# Antibody substitutions against a putative quinol monooxygenase

The target is a putative quinol monooxygenase from Desulfosediminicola: MNTVYVTATVKAKPGMEKSLARELSAVVPKVRSEKGCLRYDLHISTDDVSTFLFYEIWESKEALEAHAKAPTLTTLQEKIADMIVSGEVRTWSEMNILM

The starting antibody Fv, with heavy (HC) and light (LC) variable domains each numbered sequentially: VH: EVQLQQSGAELVRPGASVKLSCTASGFTYNFLLIHWVKQRPEQGLEWIGRIDLNSGKTRYAPKFQDKATITADTSSNTAYLQLSSLTSEDTAVYYCTRRDIFGDPGLRYWGQGTTLTVSS VL: DIQMTQTTSSLSASLGDRVTISCRASQDISKVLNWYQQKPDGTVKLLIYYASTLASGVPSRFSGSGSGTDYSLTISNLEQEDIATYFCQQDGSTLRTFGGGTKVEIK

Predicted structure:
Amino acid sequence: MNTVYVTATVKAKPGMEKSLARELSAVVPKVRSEKGCLRYDLHISTDDVSTFLFYEIWESKEALEAHAKAPTLTTLQEKIADMIVSGEVRTWSEMNILM
Amino acid sequence: EVQLQQSGAELVRPGASVKLSCTASGFTYNFLLIHWVKQRPEQGLEWIGRIDLNSGKTRYAPKFQDKATITADTSSNTAYLQLSSLTSEDTAVYYCTRRDIFGDPGLRYWGQGTTLTVSS
Amino acid sequence: DIQMTQTTSSLSASLGDRVTISCRASQDISKVLNWYQQKPDGTVKLLIYYASTLASGVPSRFSGSGSGTDYSLTISNLEQEDIATYFCQQDGSTLRTFGGGTKVEIK
Repeated sequence: MNTVYVTATVKAKPGMEKSLARELSAVVPKVRSEKGCLRYDLHISTDDVSTFLFYEIWESKEALEAHAKAPTLTTLQEKIADMIVSGEVRTWSEMNILM
Repeated sequence: EVQLQQSGAELVRPGASVKLSCTASGFTYNFLLIHWVKQRPEQGLEWIGRIDLNSGKTRYAPKFQDKATITADTSSNTAYLQLSSLTSEDTAVYYCTRRDIFGDPGLRYWGQGTTLTVSS
Repeated sequence: DIQMTQTTSSLSASLGDRVTISCRASQDISKVLNWYQQKPDGTVKLLIYYASTLASGVPSRFSGSGSGTDYSLTISNLEQEDIATYFCQQDGSTLRTFGGGTKVEIK
């Protein structure tokens, strides 16, 4: 199994910052309880209070795929679809420095 | 990659109903909001509404609430637009289009369009 | 309802020209505005979102600007493939509305 690291960024529409933050915050404990979730942390940009970042660690690609289909995430996405300007999801592998 | 394939042209009589389809490929259950847009040559583009293919939850423009019904078949990643009580004002090209929540926003991917002609 | 107005329905320009297309909203839309290109064959693609951000794969000769109620799309160096109709669209939470379109033709 290869651990998957994820960054997910969303930018709120003007006037939607507090509503978006509330919806994003509400899912954090639920996602942290999902099988294979090793880390799920919500951040707000220091330079732009409308921009939020999830930093995530999943124990496998399969765990991430299950999360993507889980009711918690699909419900969140329906709720926020009209609150956001843009979003981006990237996946990462940790580089092995120890050789 | 992502493709939206729409059903073929329709020629129908006034008063009838029609059901247009839009099948999404190149992606799975995730993040699928399908929108419908009407285009008449002199009227430009009009947003009809949208459906979440996962939940079936819809939203409509007020102008289309009594004209259009948007449905989905999640197992085939297909959205449908049903138009009722057709008149000549319903003659148009109908596009399905997709919005990415975690990508370029707006209506990022467009189907090829379906021409509906309502004629006596 | 927020109405979007493109007062110029068509314009003619020469290859290489700088072309600017205007769009006005009936109220402040806070840059939540997109631009679309529709080719003569009916093909539609997103060019610009959030007033000024280029969508993926869009040539850098396209740019967007504006705030409040007044927005514009600029093509800095008109090419043959840019012959199309351009639509602005406000991307609101409950209703999305389009401008009437501006057709760009070659002189």

All structures and outcomes here are computational predictions, untested by experiment.

## HC R50Y and LC Y50A

HC R50 forms salt bridges with target E78 and D82, while LC Y50 rests against target K11 and V85. What happens when they become tyrosine and alanine?

The candidate ranks far worse than the start, with no reliable binding pose. Losing the positive charge, the aromatic ring or both could be responsible.

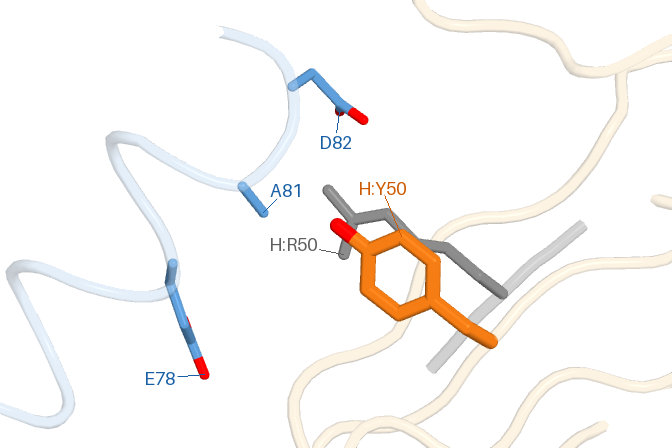
HC R50Y near target E78, A81 and D82, with the old side chain gray, the new one orange and target residues blue. Here and below, any dashes link polar atoms that lie close in one sampled model; only those that persist from model to model count as bonds in the text.

## HC R59S and I101N

How does the design respond to polar replacements for HC R59, which pairs with target D82, and HC I101, which lies against target Q77, A81 and I84?

Predicted affinity falls sharply, and the complex cannot be modelled confidently. A salt bridge and a hydrophobic side chain go together, so either may matter.

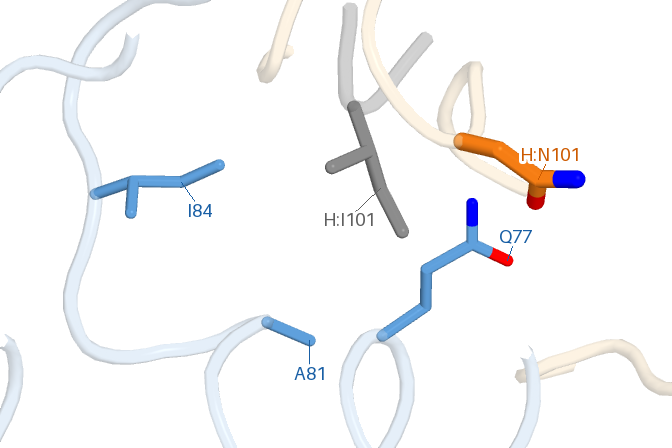
HC I101N beside target Q77, A81 and I84.

## HC L33V and I101M

HC L33 grazes target A81, part of the patch that HC I101 covers. What if both change but stay hydrophobic?

This candidate ranks far worse and has no dependable pose. Shape may count as well as hydrophobicity, since valine is shorter than leucine and methionine lacks isoleucine's branch.

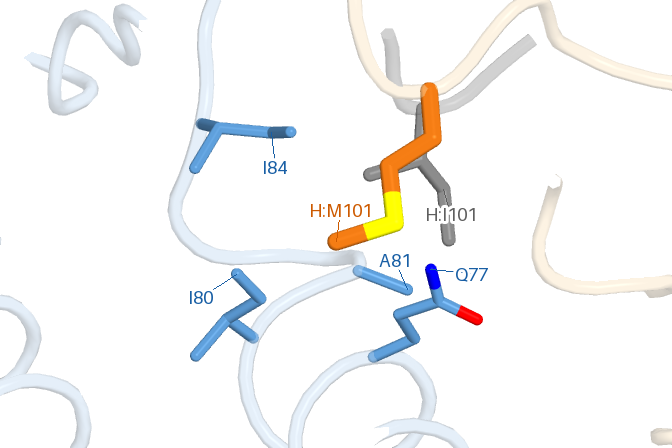
HC I101M among target Q77, I80, A81 and I84.

## HC N54W and LC D91N

HC N54 only brushes target T74, and LC D91 hydrogen-bonds through backbone to target K13. What do tryptophan and asparagine do here?

They bring a large fall in predicted affinity and leave the pose uncertain. Tryptophan might crowd the interface, or removing an acid near K13 might hurt.

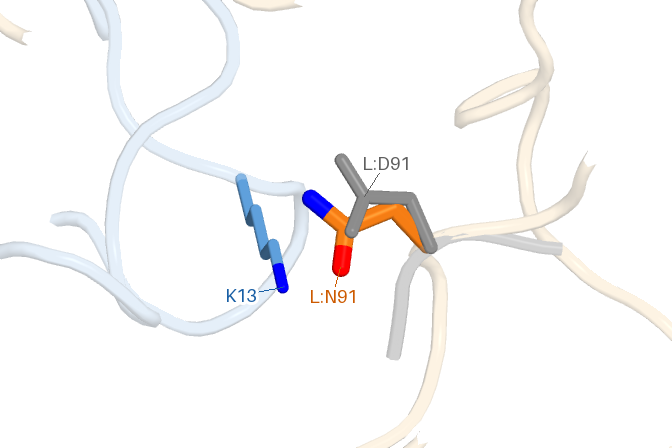
LC D91N next to target K13.

## HC L33S and R50S

What comes of putting serine at both HC L33, lightly touching target A81, and HC R50, bridging target E78 and D82?

The ranking is far worse, again without a trustworthy pose. Both candidates lacking R50 fare badly, suggesting that this acidic patch favors arginine, although neither tests it alone.

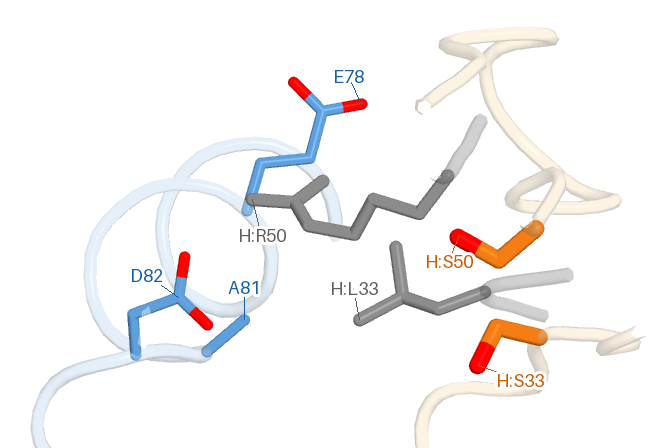
HC R50S and L33S near target E78, A81 and D82.

## HC F31N and I101L

HC F31 leans on target L73 and Q77, near HC I101 on Q77, A81 and I84. How do asparagine and leucine compare?

Predicted affinity holds about level, so the start remains the best design so far. HC N31 just reaches Q77, while HC L101 keeps isoleucine's contacts. The ring seems dispensable, and leucine apparently fits.

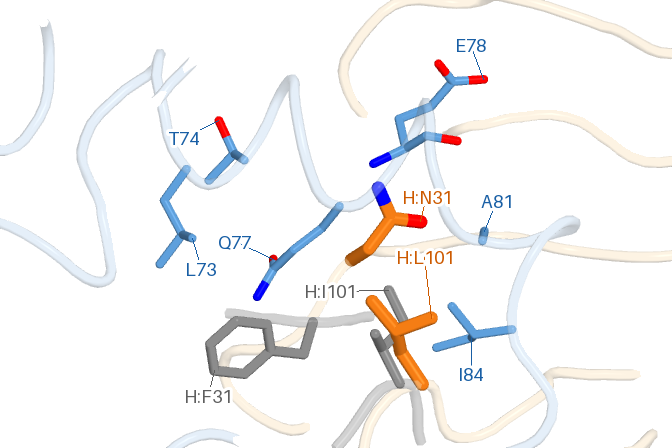
HC I101L and F31N with target L73, Q77, A81 and I84.

## HC F31S and G103S

What if serines replace HC F31, against target L73 and Q77, and HC G103, whose backbone hydrogen-bonds to that of target G87?

Predicted affinity rises, and both substitutions carry forward into a new best design so far. HC S31 makes a backbone hydrogen bond with Q77, HC S103 preserves the G87 bond, and HC L33 now meets target E78. The loops may settle more favorably, though neither serine can be credited alone.

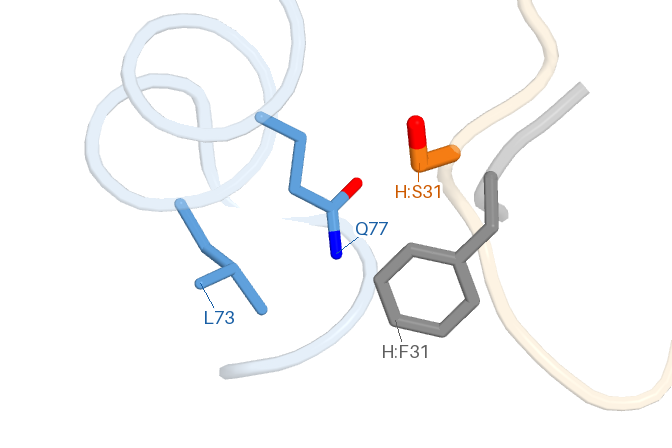
HC F31S beside target L73 and Q77.

## HC F102W and LC S30R

HC F102 now sits against target V10, Q77 and V89, and LC S30 against target P14. How do larger residues fare?

The candidate ranks better and becomes the best design so far, with both substitutions kept. HC W102 contacts target A8, V10 and V89 and bonds backbone to backbone with target E88. LC R30 still touches P14. The larger ring may fill a hydrophobic site more fully, but arginine could also contribute.

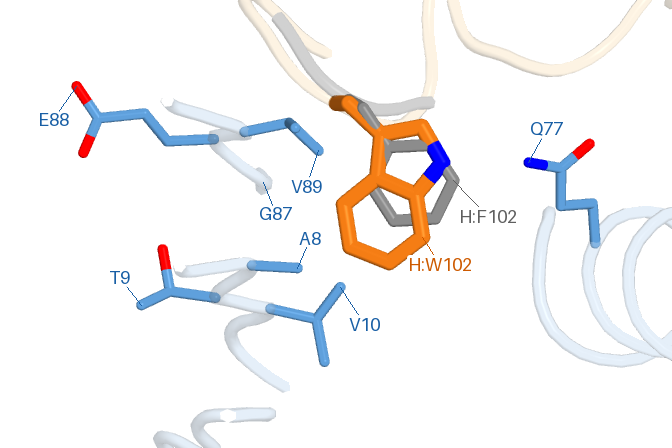
HC F102W with target A8, V10, E88 and V89.

## HC S31F and D52V

HC S31 touches target Q77, and HC D52 lies against target E78. What follows from restoring phenylalanine and introducing valine?

The ranking hardly moves, and neither substitution is kept. HC F31 finds no lasting contact, while HC V52 stays against E78. That glutamate gains a hydrogen bond from HC S55 but loses its salt bridge with HC R50, so gains and losses may cancel.

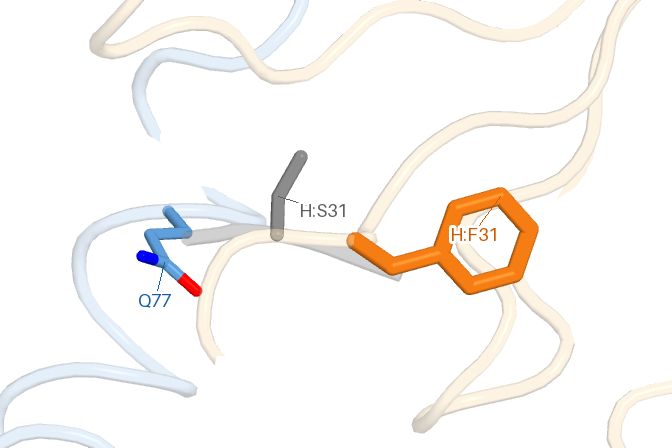
HC S31F near target Q77.

## HC R99G and S103K

HC R99 hydrogen-bonds to the backbone of target A81 and I84 but lies near the like charge of target K13. HC S103 bonds to target G87. What do glycine and lysine change?

Predicted affinity stays much the same, and the candidate is set aside. HC G99 drops out of contact, while HC K103 retains the backbone bond. Reduced repulsion from K13 may offset the lost hydrogen bonds.

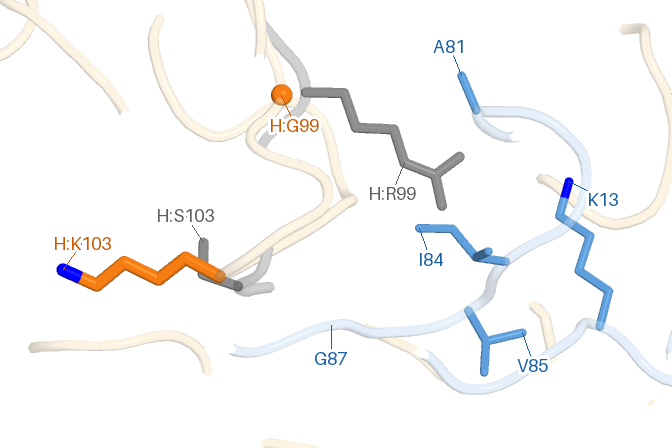
HC R99G and S103K with target K13, A81, I84 and G87.

## HC D52Y and LC Y50A

What happens if HC D52, against target E78, gains a ring while LC Y50, against target K11 and V85, loses one?

The candidate ranks worse than the best design so far. HC Y52 still meets E78, and HC S55 and R50 gain and lose the same E78 bonds as with D52V. LC A50 only skims V85, making lost tyrosine packing a plausible cause.

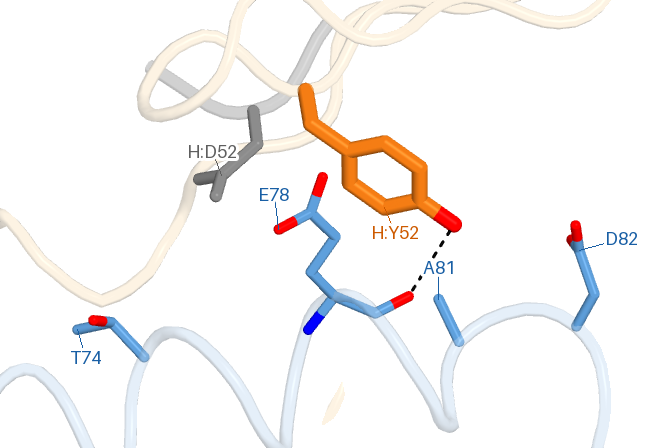
HC D52Y near target T74, E78 and A81.

## HC K57I and R99G

HC K57 lies along target E78 and forms a salt bridge with it, while HC R99 bonds to the backbone of target A81 and I84. What if both lose their charge?

Predicted affinity falls. HC I57 touches E78 without pairing with it, and HC G99 has no stable contact. Because R99G was tolerated alongside S103K, the lost lysine is the likelier cause.

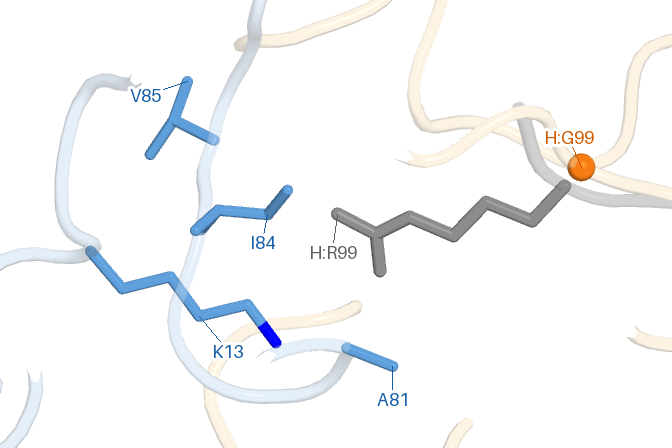
HC R99G near target K13, A81 and I84.

## HC I101Q and P105Y

HC I101 covers target Q77, A81 and I84, and HC P105 rests on target V85 and S86. How do glutamine and tyrosine perform?

The pair ranks worse. HC Y105 adds packing and a hydrogen bond to the I84 backbone, but HC Q101 retains only Q77, and the HC K57 salt bridge disappears. Lost hydrophobic cover or proline rigidity may outweigh the additions.

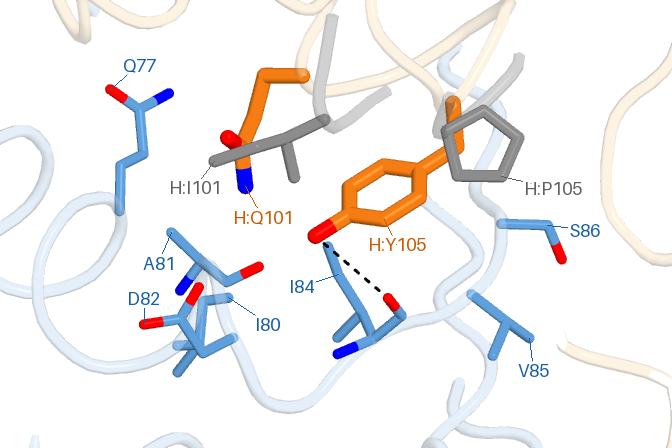
HC P105Y and I101Q with target Q77, A81, I84 and V85.

## HC K57T and LC R96H

HC K57 pairs with target E78, and LC R96 with target D82, close to positively charged target K13. What do threonine and histidine bring?

Down goes the predicted affinity. HC T57 still touches E78 and LC H96 faintly contacts D82, but neither forms a salt bridge. That loss probably exceeds any relief from repulsion.

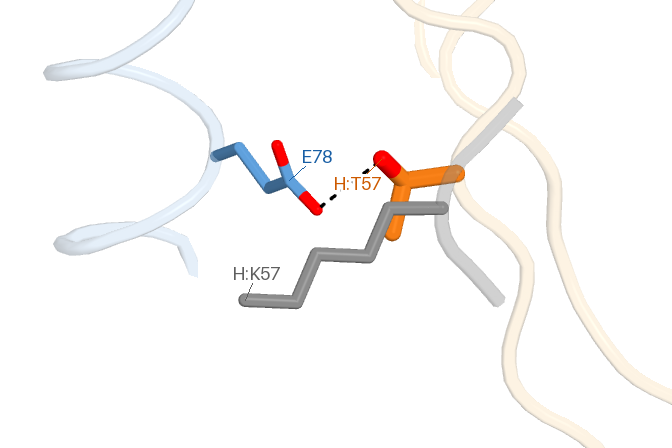
HC K57T beside target E78.

## HC R59V and LC D91Y

HC R59 now bridges target E78 and D82, while LC D91 has a salt bridge and a backbone hydrogen bond with target K13. What if both become neutral?

The candidate ranks about level and is not adopted. HC V59 loses contact, but LC Y91 keeps the backbone bond, lies against target V85 and hydrogen-bonds to its backbone. These contacts, with a new bond from LC T94 to D82, may compensate for the missing charges.

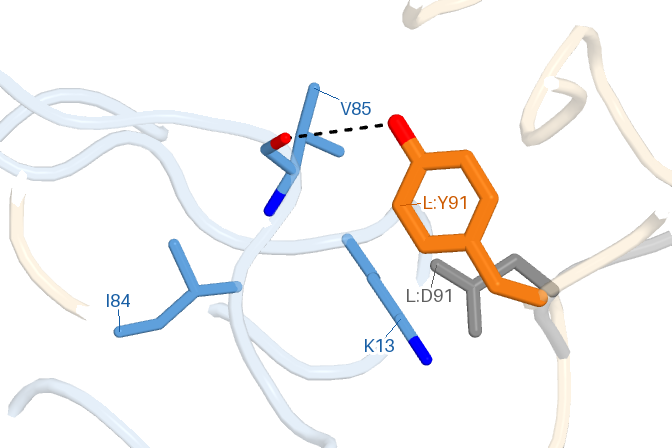
LC D91Y with target K13, I84 and V85.

## HC Y29M and K57F

What results from exchanging HC Y29, against target A68, for methionine and HC K57, paired with target E78, for phenylalanine?

Predicted affinity falls. HC M29 reaches target L64 and V89, and HC F57 touches E78 without a salt bridge. Every candidate replacing K57 ranks worse, which suggests lysine suits this spot, though each carries another substitution.

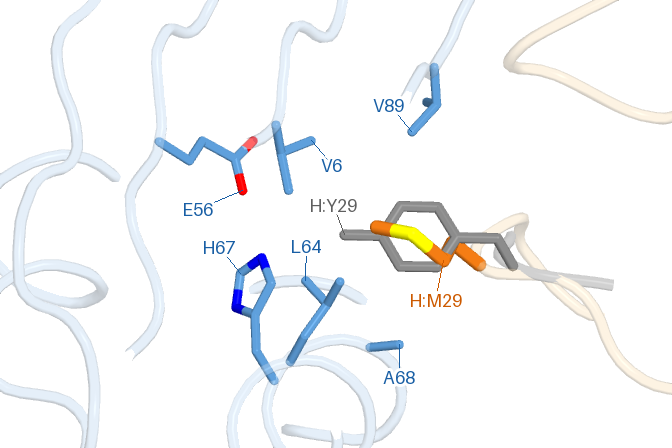
HC Y29M among target L64, A68 and V89.

## HC Y29S and D52V

HC Y29 contacts target A68, and HC D52 contacts target E78. How does the design fare with serine and valine?

It ranks better, and both substitutions are kept. HC S29 has no persistent contact and HC V52 grazes target E78 and A81, while HC W102 gains target L76 and I80. Better seating of tryptophan, or removing an acid beside E78, may help. HC R50 and K57 both lose their salt bridges to E78, so those bonds are not essential in every setting.

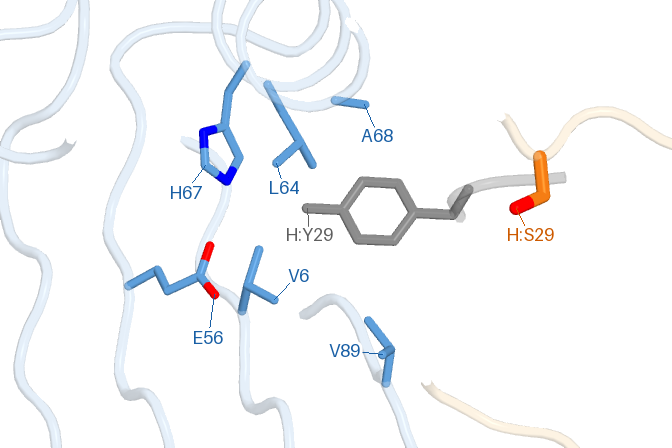
HC Y29S near target L64, H67 and A68.

## The final design

That last candidate is the best overall, combining HC Y29S, F31S, D52V, F102W and G103S with LC S30R. It ranks far better than the start, and its interface is confidently predicted.

Its sequence is: VH: EVQLQQSGAELVRPGASVKLSCTASGFTSNSLLIHWVKQRPEQGLEWIGRIVLNSGKTRYAPKFQDKATITADTSSNTAYLQLSSLTSEDTAVYYCTRRDIWSDPGLRYWGQGTTLTVSS VL: DIQMTQTTSSLSASLGDRVTISCRASQDIRKVLNWYQQKPDGTVKLLIYYASTLASGVPSRFSGSGSGTDYSLTISNLEQEDIATYFCQQDGSTLRTFGGGTKVEIK

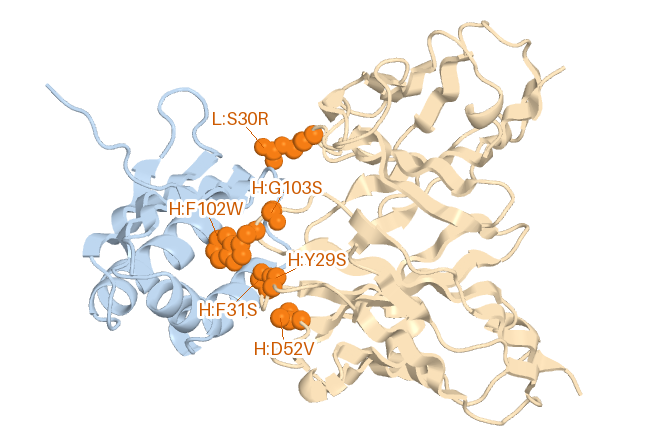
The final complex, with the target pale blue, the binder pale orange and side chains that differ from the start as orange spheres.

## What does this target want from a binder?

The predictions favor a hydrophobic core at the interface. HC W102 supplies a large aromatic against target V10, L24, L76, Q77 and I80, with a backbone bond to target G87. HC 101 suits isoleucine or leucine beside target Q77 and A81, and LC Y50 covers target K11 and V85.

They also favor positive side chains facing the acidic patch: HC R50, HC R59 and LC R96 at target D82, and HC K57 beside target E78. Of these, R59 appears replaceable when other contacts compensate. LC D91 pairs with target K13, and small serines suffice at HC 29 and 31.

Since substitutions come in pairs, the cautions are inferences. The predictions discourage removing HC R50 or K57, shrinking LC Y50 to alanine, and putting a polar residue or methionine at HC 101.